Side-chain changes in a nanobody against an actinomycete UPF0102 protein

The site on UPF0102 protein SAMN04488242_1074, from Actinomycetes, poses a mixed chemical problem. A helix displays tyrosines and leucines beside a glutamine and a pair of arginines, and the neighboring strand and loops add more arginines. A binder has to cover the nonpolar surface without burying those charged and polar groups unpartnered.

Target sequence: MVRLGKVSRALGNHGERCAARYLETLGLEIVERNWRCPRGELDIVAFDPAEDTLVFVEVKTRSGPGFGSPLEAITYAKARRLYQLALLWLGSSGRRARHIRVDGVGVLFGGGAPQISHIRGIAS

Starting nanobody (VHH) sequence: QLQLVESGGGLVQAGGSLRLSCTASGSTPMMGWFRQGPGKEREFVASIDVGGGPTEYADSVKGRFTISRDNAKNTLYLQMNSLKSEDTAVYYCAAIDARNLRLLVWGKGTRVTVSS

In silico complex, binder last:
Amino acid sequence: MVRLGKVSRALGNHGERCAARYLETLGLEIVERNWRCPRGELDIVAFDPAEDTLVFVEVKTRSGPGFGSPLEAITYAKARRLYQLALLWLGSSGRRARHIRVDGVGVLFGGGAPQISHIRGIAS
Amino acid sequence: QLQLVESGGGLVQAGGSLRLSCTASGSTPMMGWFRQGPGKEREFVASIDVGGGPTEYADSVKGRFTISRDNAKNTLYLQMNSLKSEDTAVYYCAAIDARNLRLLVWGKGTRVTVSS
Repeated sequence: MVRLGKVSRALGNHGERCAARYLETLGLEIVERNWRCPRGELDIVAFDPAEDTLVFVEVKTRSGPGFGSPLEAITYAKARRLYQLALLWLGSSGRRARHIRVDGVGVLFGGGAPQISHIRGIAS
Repeated sequence: QLQLVESGGGLVQAGGSLRLSCTASGSTPMMGWFRQGPGKEREFVASIDVGGGPTEYADSVKGRFTISRDNAKNTLYLQMNSLKSEDTAVYYCAAIDARNLRLLVWGKGTRVTVSS
């Protein structure tokens, strides 16, 4: 059996870096990465100054030939959980914004430059 | 636009209890309570997911406060027991409007003062 933990962490870290760079190209500011609390974790917290919006980004990384959207794995239950974690983060950070939203960013590695997919505002 | 109206704040002696209410003008899947004490930043108190998810509490209130909701009335409650002076704050109801860009909507707040 391949050592899944080490490989998965390296791939996830790389995918998250790609997602963060992508978000910066959109004009978002990266506020937090890999925030953890006893209730769970948030991959990226970003701020959109143009819309006064905190954006909580779930990053999904895949490798291989399949092109199914990585973001299809984000269920309603997961999205609602992410909104609850966002409220916890807001309380711990003291940060304010007029809006919040949860986004998904998929990073697909295979055969060349990584492919980015982005869903703005995952429904709950 | 979703609107939130809090009530139930007041003056109470330490060790006492209060129940806060927040009525929403429409349904929302996620609601919570935040508070801001004198000279402090706004902090999380509790949240509830009306779709059957877990409730969450700040460590400072766990075991003393209970969040609940009456979906038929679109009303959120916070039962506050064993109140301490450090619970003195303006309490804000918050909700996430999933239909409208995931806006975070705040009520105007209700003041709770815990005297010794």

Residues are numbered sequentially along each chain, not by an antibody scheme, and every change is in the binder. All structures and all effects on binding described here are computed, and none is measured. Each design is built from and compared with the baseline, the best design up to that point.

1. M30I replaces a methionine that rests against target Q84 and L87. The change is computed to be strongly favorable, and this design becomes the baseline. I30 keeps the contact with target Q84 and meets target R80 in place of L87. A shorter, branched nonpolar side chain probably fits this part of the helix better and has less flexibility to lose.

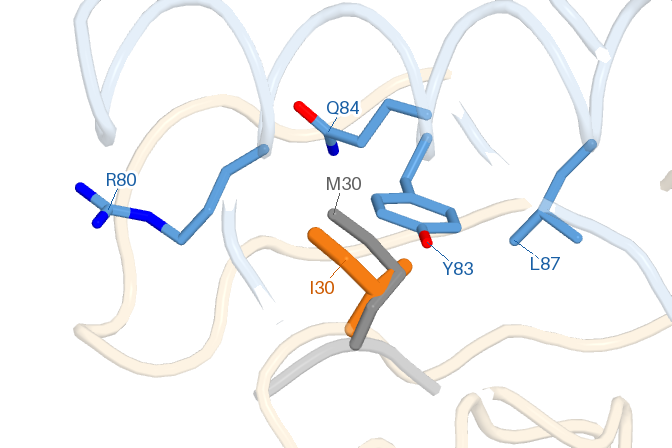
M30I is shown with target R80, Y83, Q84 and L87, with the old side chain gray, the new one orange and target residues blue. Only one of the repeated predictions is pictured each time, with dashes for its possible hydrogen bonds; a bond that most other predictions lack is treated as absent in the text.

2. L101H alters a leucine that only grazes target H99. The computed effect is neutral, so the baseline keeps L101. H101 forms a backbone hydrogen bond with target H99, while binder L104 gains a main-chain hydrogen bond with target R98 and loses its packing against target I100. These gains and losses may cancel.

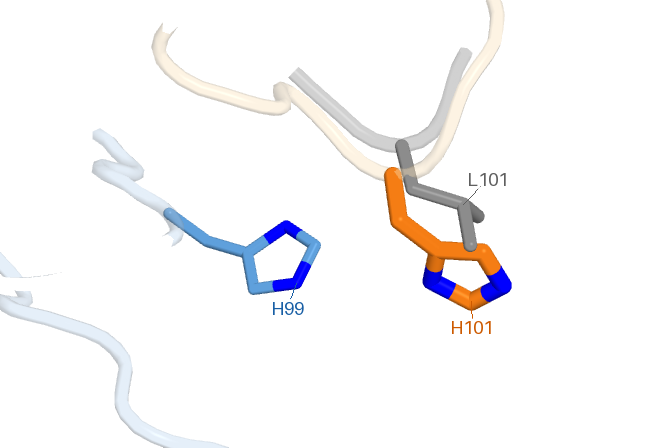
L101H is shown beside target H99.

3. D49S, P54L and E56D are made together. In the baseline, D49 forms a salt bridge with target R80, P54 has a backbone hydrogen bond to target Q84, and E56 pairs with target R39 and R81. The combination is computed to be strongly unfavorable and is dropped. No reliable bound structure emerges. Removing one carboxylate and shortening the reach of another plausibly disrupts pairing with the arginines, but the three effects cannot be separated.

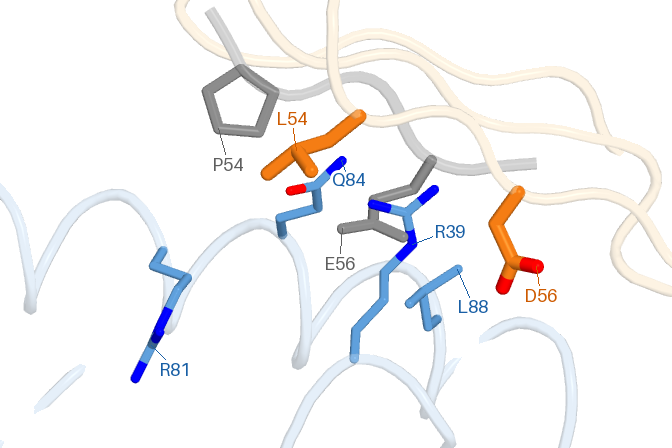
E56D and P54L are shown with target R39, R81, Q84 and L88.

4. E56K reverses the charge of the glutamate that bridges target R39 and R81. This is computed to be highly unfavorable, and E56 stays. The nanobody can no longer be placed on the target with confidence. The likely cause is electrostatic, since a lysine would give up the salt bridges and bring a positive charge toward both arginines.

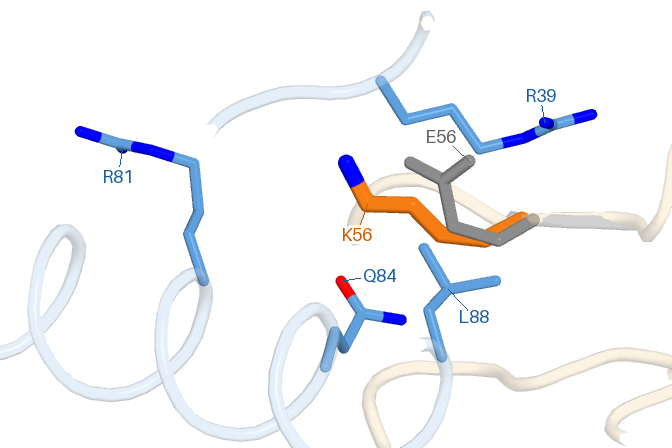
E56K appears with target R39, R81, Q84 and L88.

5. I30N puts an amide in place of the isoleucine lying against target R80 and Q84. The design is computed to be unfavorable by a wide margin, so I30 is retained. Its binding geometry is too uncertain to assign contacts. Because asparagine is not much smaller than isoleucine, the result suggests that nonpolar character matters here, even beside polar target residues, whose methylene groups can supply a packing surface.

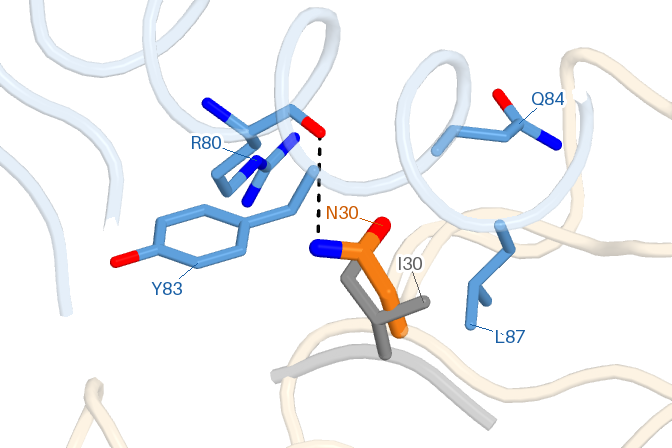
I30N is drawn with target R80, Y83, Q84 and L87.

6. S47K, I48L and L104K are combined. S47 hydrogen-bonds to target Q84, I48 has only marginal contact with that glutamine, and L104 sits against target I100. Together the changes are computed to be strongly unfavorable, and none is kept. The model gives no dependable complex. Two added lysines may be repelled by this arginine-rich surface, although no single change can be blamed.

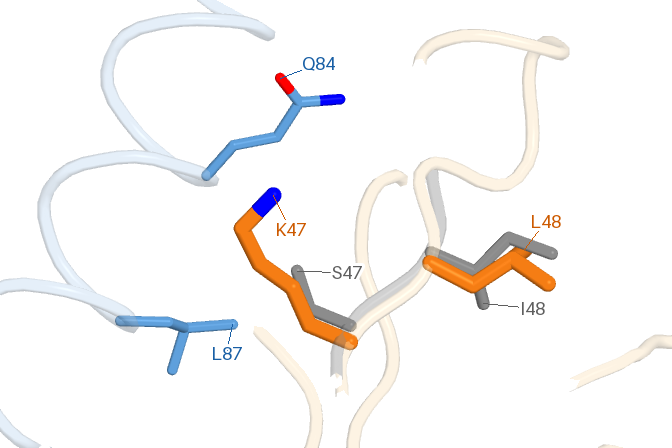
S47K and I48L are shown with target Q84 and L87.

7. D49G removes the side chain that lies along target R80 and forms a salt bridge with it. The computed effect is large and unfavorable, leaving the baseline as it is. No bound arrangement is predicted reliably. Loss of the charge pair is the simplest explanation, though glycine may also loosen the binder loop.

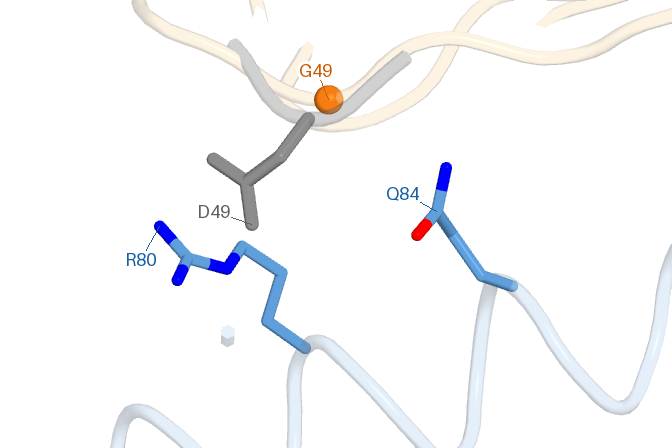
D49G appears with target R80 and Q84.

8. L104H exchanges the leucine that contacts target I100 for a more polar ring. The change is computed to be strongly unfavorable and is not carried forward. H104 still touches target I100, so the contacts alone do not explain the result. One possibility is that histidine costs more than leucine to take out of water and set against a nonpolar partner.

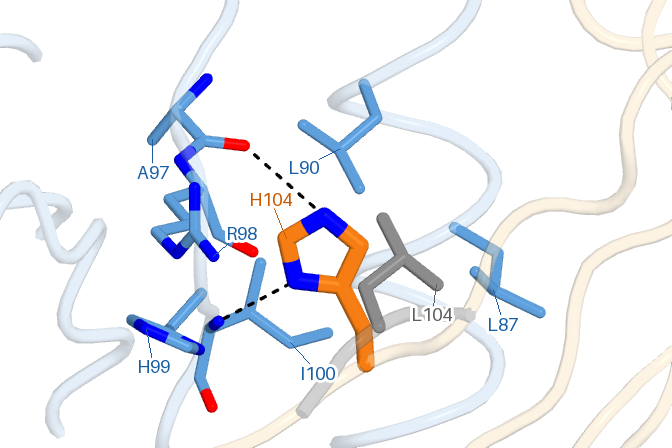
L104H is shown among target L87, L90, A97, R98, H99 and I100.

9. E56A trims the glutamate paired with target R39 and R81 to a methyl side chain. This design is computed to be highly unfavorable, and the baseline stands. A56 still touches target R39, but the salt bridges are gone. Elsewhere, binder I30 reaches target L87, binder L101 meets target Y83 and binder S47 adds a backbone hydrogen bond to target Q84, while binder F34 parts from target L90. Taken with E56K, this implies that the carboxylate itself is valuable and that avoiding repulsion is not enough.

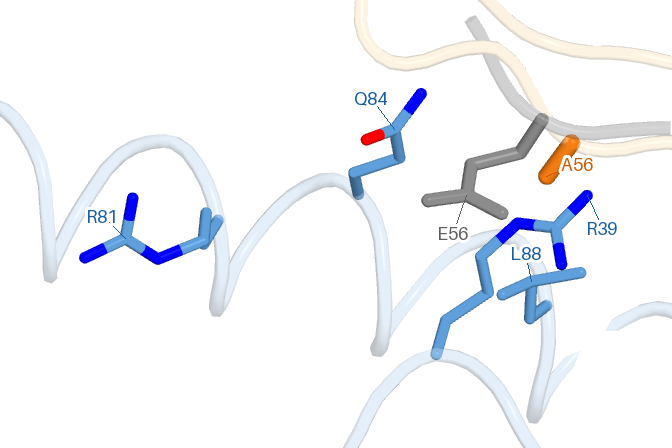
E56A is drawn with target R39, R81, Q84 and L88.

10. P29I replaces a proline that, in the baseline, only brushes target R80. The change is computed to be favorable and joins M30I in the new baseline. I29 lies against target R80 and Y83 and makes a backbone hydrogen bond to the arginine. Binder L101 also gains a backbone hydrogen bond to target Y83 and contacts with target A123 and S124. The larger side chain probably covers helix surface that proline leaves open, and the adjustment in the other loop may contribute.

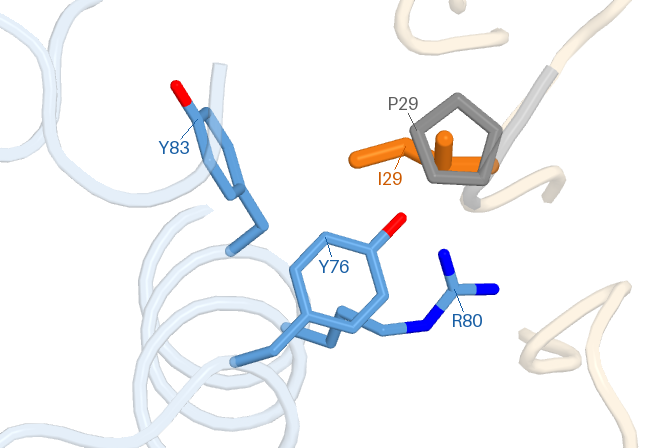
P29I is shown with target Y76, R80 and Y83.

11. I30W substitutes tryptophan for an isoleucine that now rests on target Q84. The outcome is computed to be strongly unfavorable, so I30 remains. The prediction does not settle on a trustworthy complex. The indole is probably too bulky for the space beside the helix, which would mean that hydrophobicity alone is insufficient here.

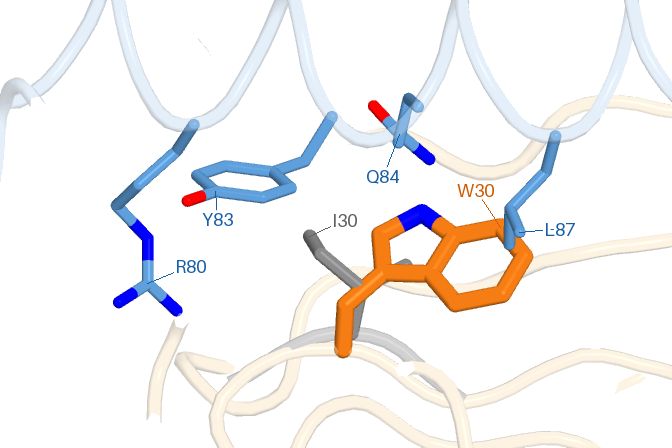
I30W is laid onto the baseline pose, with target R80, Y83, Q84 and L87.

12. S47Q, I96Y and L104W enlarge three side chains. S47 hydrogen-bonds to target Q84, and I96 contacts target Y83 and I100. L104 touches target L87 and I100 and shares a main-chain hydrogen bond with target R98. The set is computed to be very unfavorable and is discarded. New contacts cannot be assigned with confidence. Crowding is a reasonable inference, but it could arise at any of the three positions.

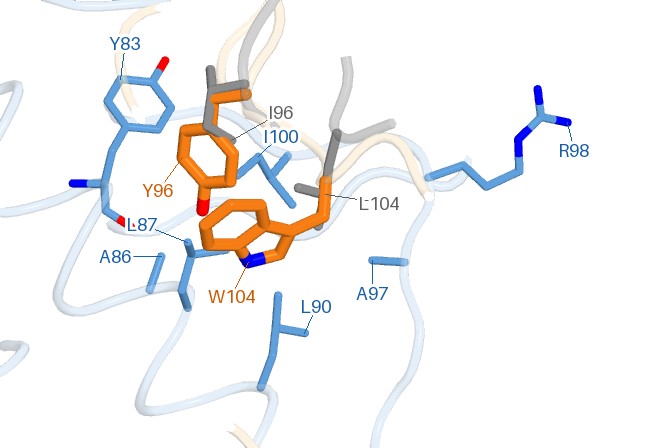
L104W and I96Y are laid onto the baseline pose, with target residues including Y83, L87, R98 and I100.

13. R102Q changes an arginine that forms a salt bridge with target E51, a hydrogen bond to target T53 and a main-chain hydrogen bond with target I100. It also lies against the like-charged target R101. The design is computed to be about level with the baseline, which keeps R102. Q102 preserves the main-chain bond and the packing on target R101 but loses target E51 and T53. Relief of charge repulsion may offset those losses.

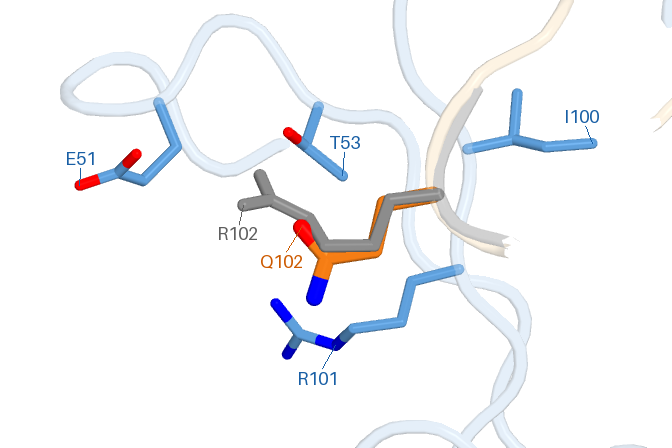
R102Q appears with target E51, T53, I100 and R101.

14. I29V, I30R and R102S come together. I29 contacts target R80 and Y83, I30 contacts target Q84, and R102 engages target E51, T53, I100 and R101. The computed result is strongly unfavorable, and all three are set aside. No credible bound structure is obtained. I30R is a plausible contributor because it would put a long, positive side chain near target R80, but it is not tested alone.

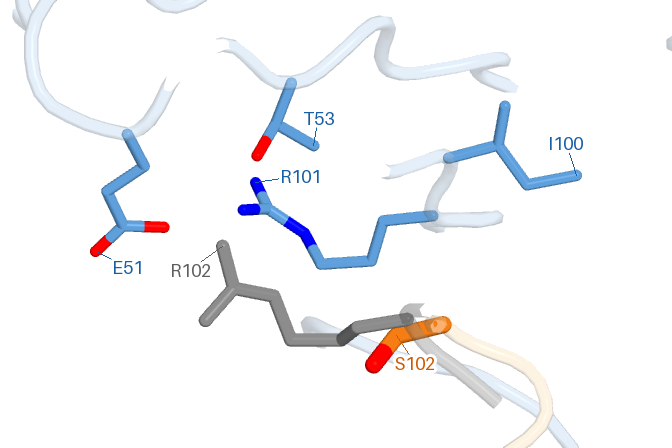
R102S is drawn with target E51, T53, I100 and R101.

15. I96P replaces the isoleucine that touches both target Y83 and I100. The change is computed to be unfavorable, and I96 is kept. P96 retains only the contact with target Y83, and binder I29 stops packing against target R80. Proline probably lacks the reach to span the target's helix and strand, and it may also distort the binder backbone.

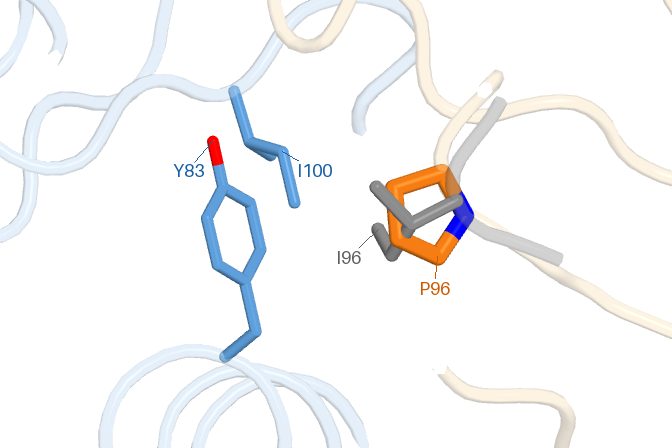
I96P is shown with target Y83 and I100.

16. I29V, I96T and R102L are introduced at once. I29 lies on target R80 and Y83, I96 spans target Y83 and I100, and R102 contacts target E51, T53, I100 and R101. This design is computed to be highly unfavorable and is not adopted. V29, T96 and L102 each make only glancing contact. Binder L103 and L104 pick up target H99, but L104 loses its main-chain bond to target R98, and binder L101 leaves target S124. The penalty likely reflects looser packing at several places.

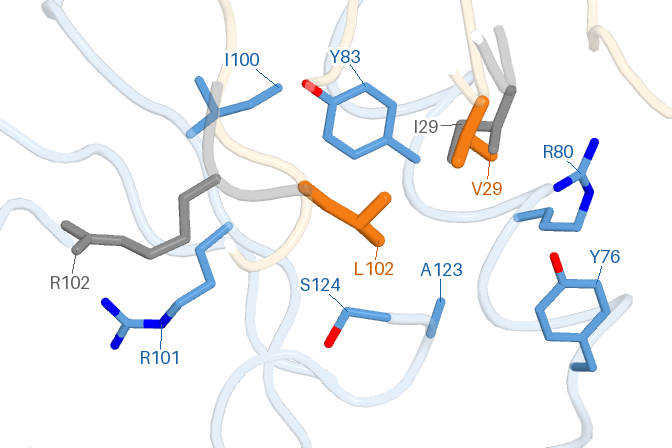
R102L and I29V appear with target residues including R80, Y83, I100 and R101.

17. I30Y places a phenol ring where isoleucine meets target Q84. Computed to be strongly unfavorable, the change leaves the baseline unaltered. The position of the nanobody on the target is uncertain. Alongside the methionine, asparagine and tryptophan variants, this result suggests a space suited to a side chain that is both compact and nonpolar.

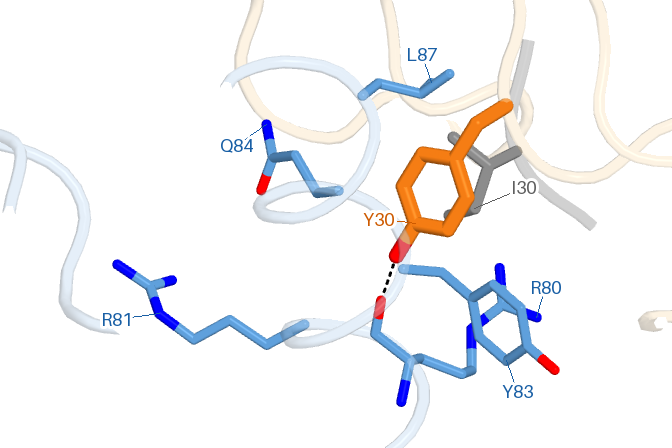
I30Y is shown with target R80, R81, Y83, Q84 and L87.

18. L101V shortens a leucine that contacts target A123 and S124 and has a backbone hydrogen bond to target Y83. Predicted binding is essentially unchanged, and L101 stays. V101 keeps these interactions and adds packing against target Y83. Since histidine is also neutral here in an earlier baseline, the position appears fairly tolerant, perhaps because it lies by the end of the target chain.

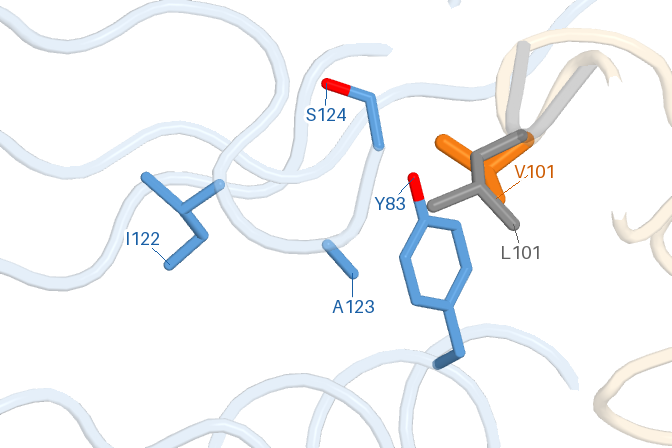
L101V is drawn with target Y83, I122, A123 and S124.

19. I29F, I48T and G52T are combined. I29 rests on target R80 and Y83 with a backbone hydrogen bond to the arginine, I48 scarcely reaches target Q84, and G52 has no consistent target contact. The design is computed to be favorable and becomes the baseline. F29 keeps the packing without the hydrogen bond, T48 remains peripheral, and T52 makes a new contact with target R80. Binder I30 and L101 gain packing against target Y83, while L101 loses its hydrogen bond there and binder L104 separates from target I100. Fuller coverage of target R80 and Y83 may explain the gain, but no one change can be credited.

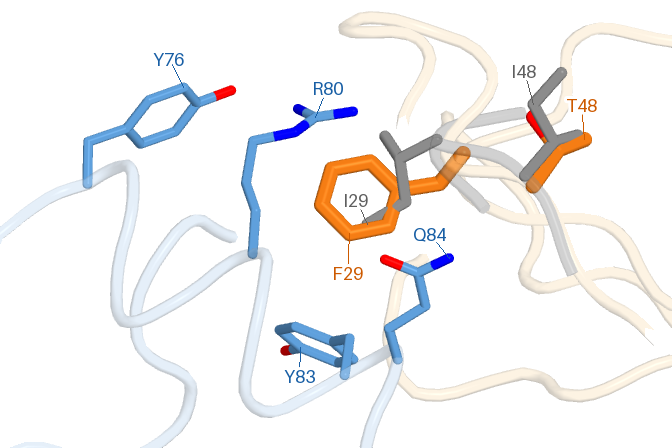
I29F and I48T are shown with target Y76, R80, Y83 and Q84.

Design 19 is the best overall. It differs from the start by P29F, M30I, I48T and G52T, a combination computed to be strongly favorable, and its interface is predicted with confidence.

Final sequence: QLQLVESGGGLVQAGGSLRLSCTASGSTFIMGWFRQGPGKEREFVASTDVGTGPTEYADSVKGRFTISRDNAKNTLYLQMNSLKSEDTAVYYCAAIDARNLRLLVWGKGTRVTVSS

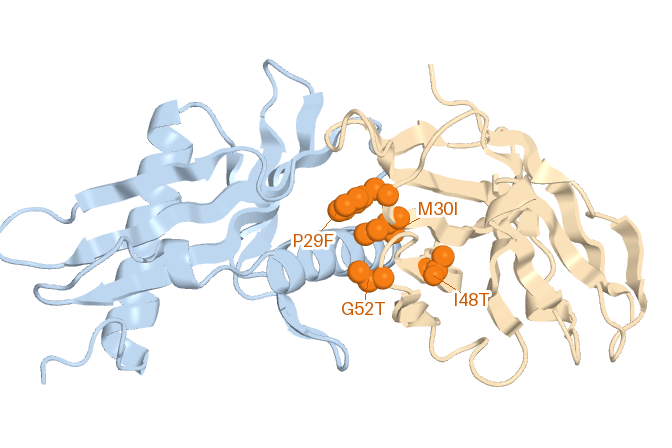
The whole final complex is shown with the target pale blue, the binder pale orange and the side chains that differ from the start as orange spheres.

The predictions favor a binder that meets this target's arginines with carboxylates and fits nonpolar side chains closely around its helix. Binder D49 pairs with target R80, and binder E56 with target R39 and R81. Removing either acid carries a large predicted cost. Binder position 30 does best with compact, nonpolar isoleucine, whereas position 29 accommodates isoleucine or, in combination with T48 and T52, phenylalanine over target R80 and Y83. Isoleucine is preferred to proline at binder position 96, and leucine to histidine at 104.

In the final model, binder F34 and F44 cover the patch around target L87, binder S47 and P54 hydrogen-bond to target Q84, and binder D59 pairs with target R39, but no design isolates their contributions. Binder positions 101 and 102 offer some latitude, accepting histidine or valine at the first and glutamine at the second. The predictions argue against losing or reversing the acidic charges, placing polar or aromatic side chains at binder position 30, and combining changes that add positive charge or bulk at established contacts.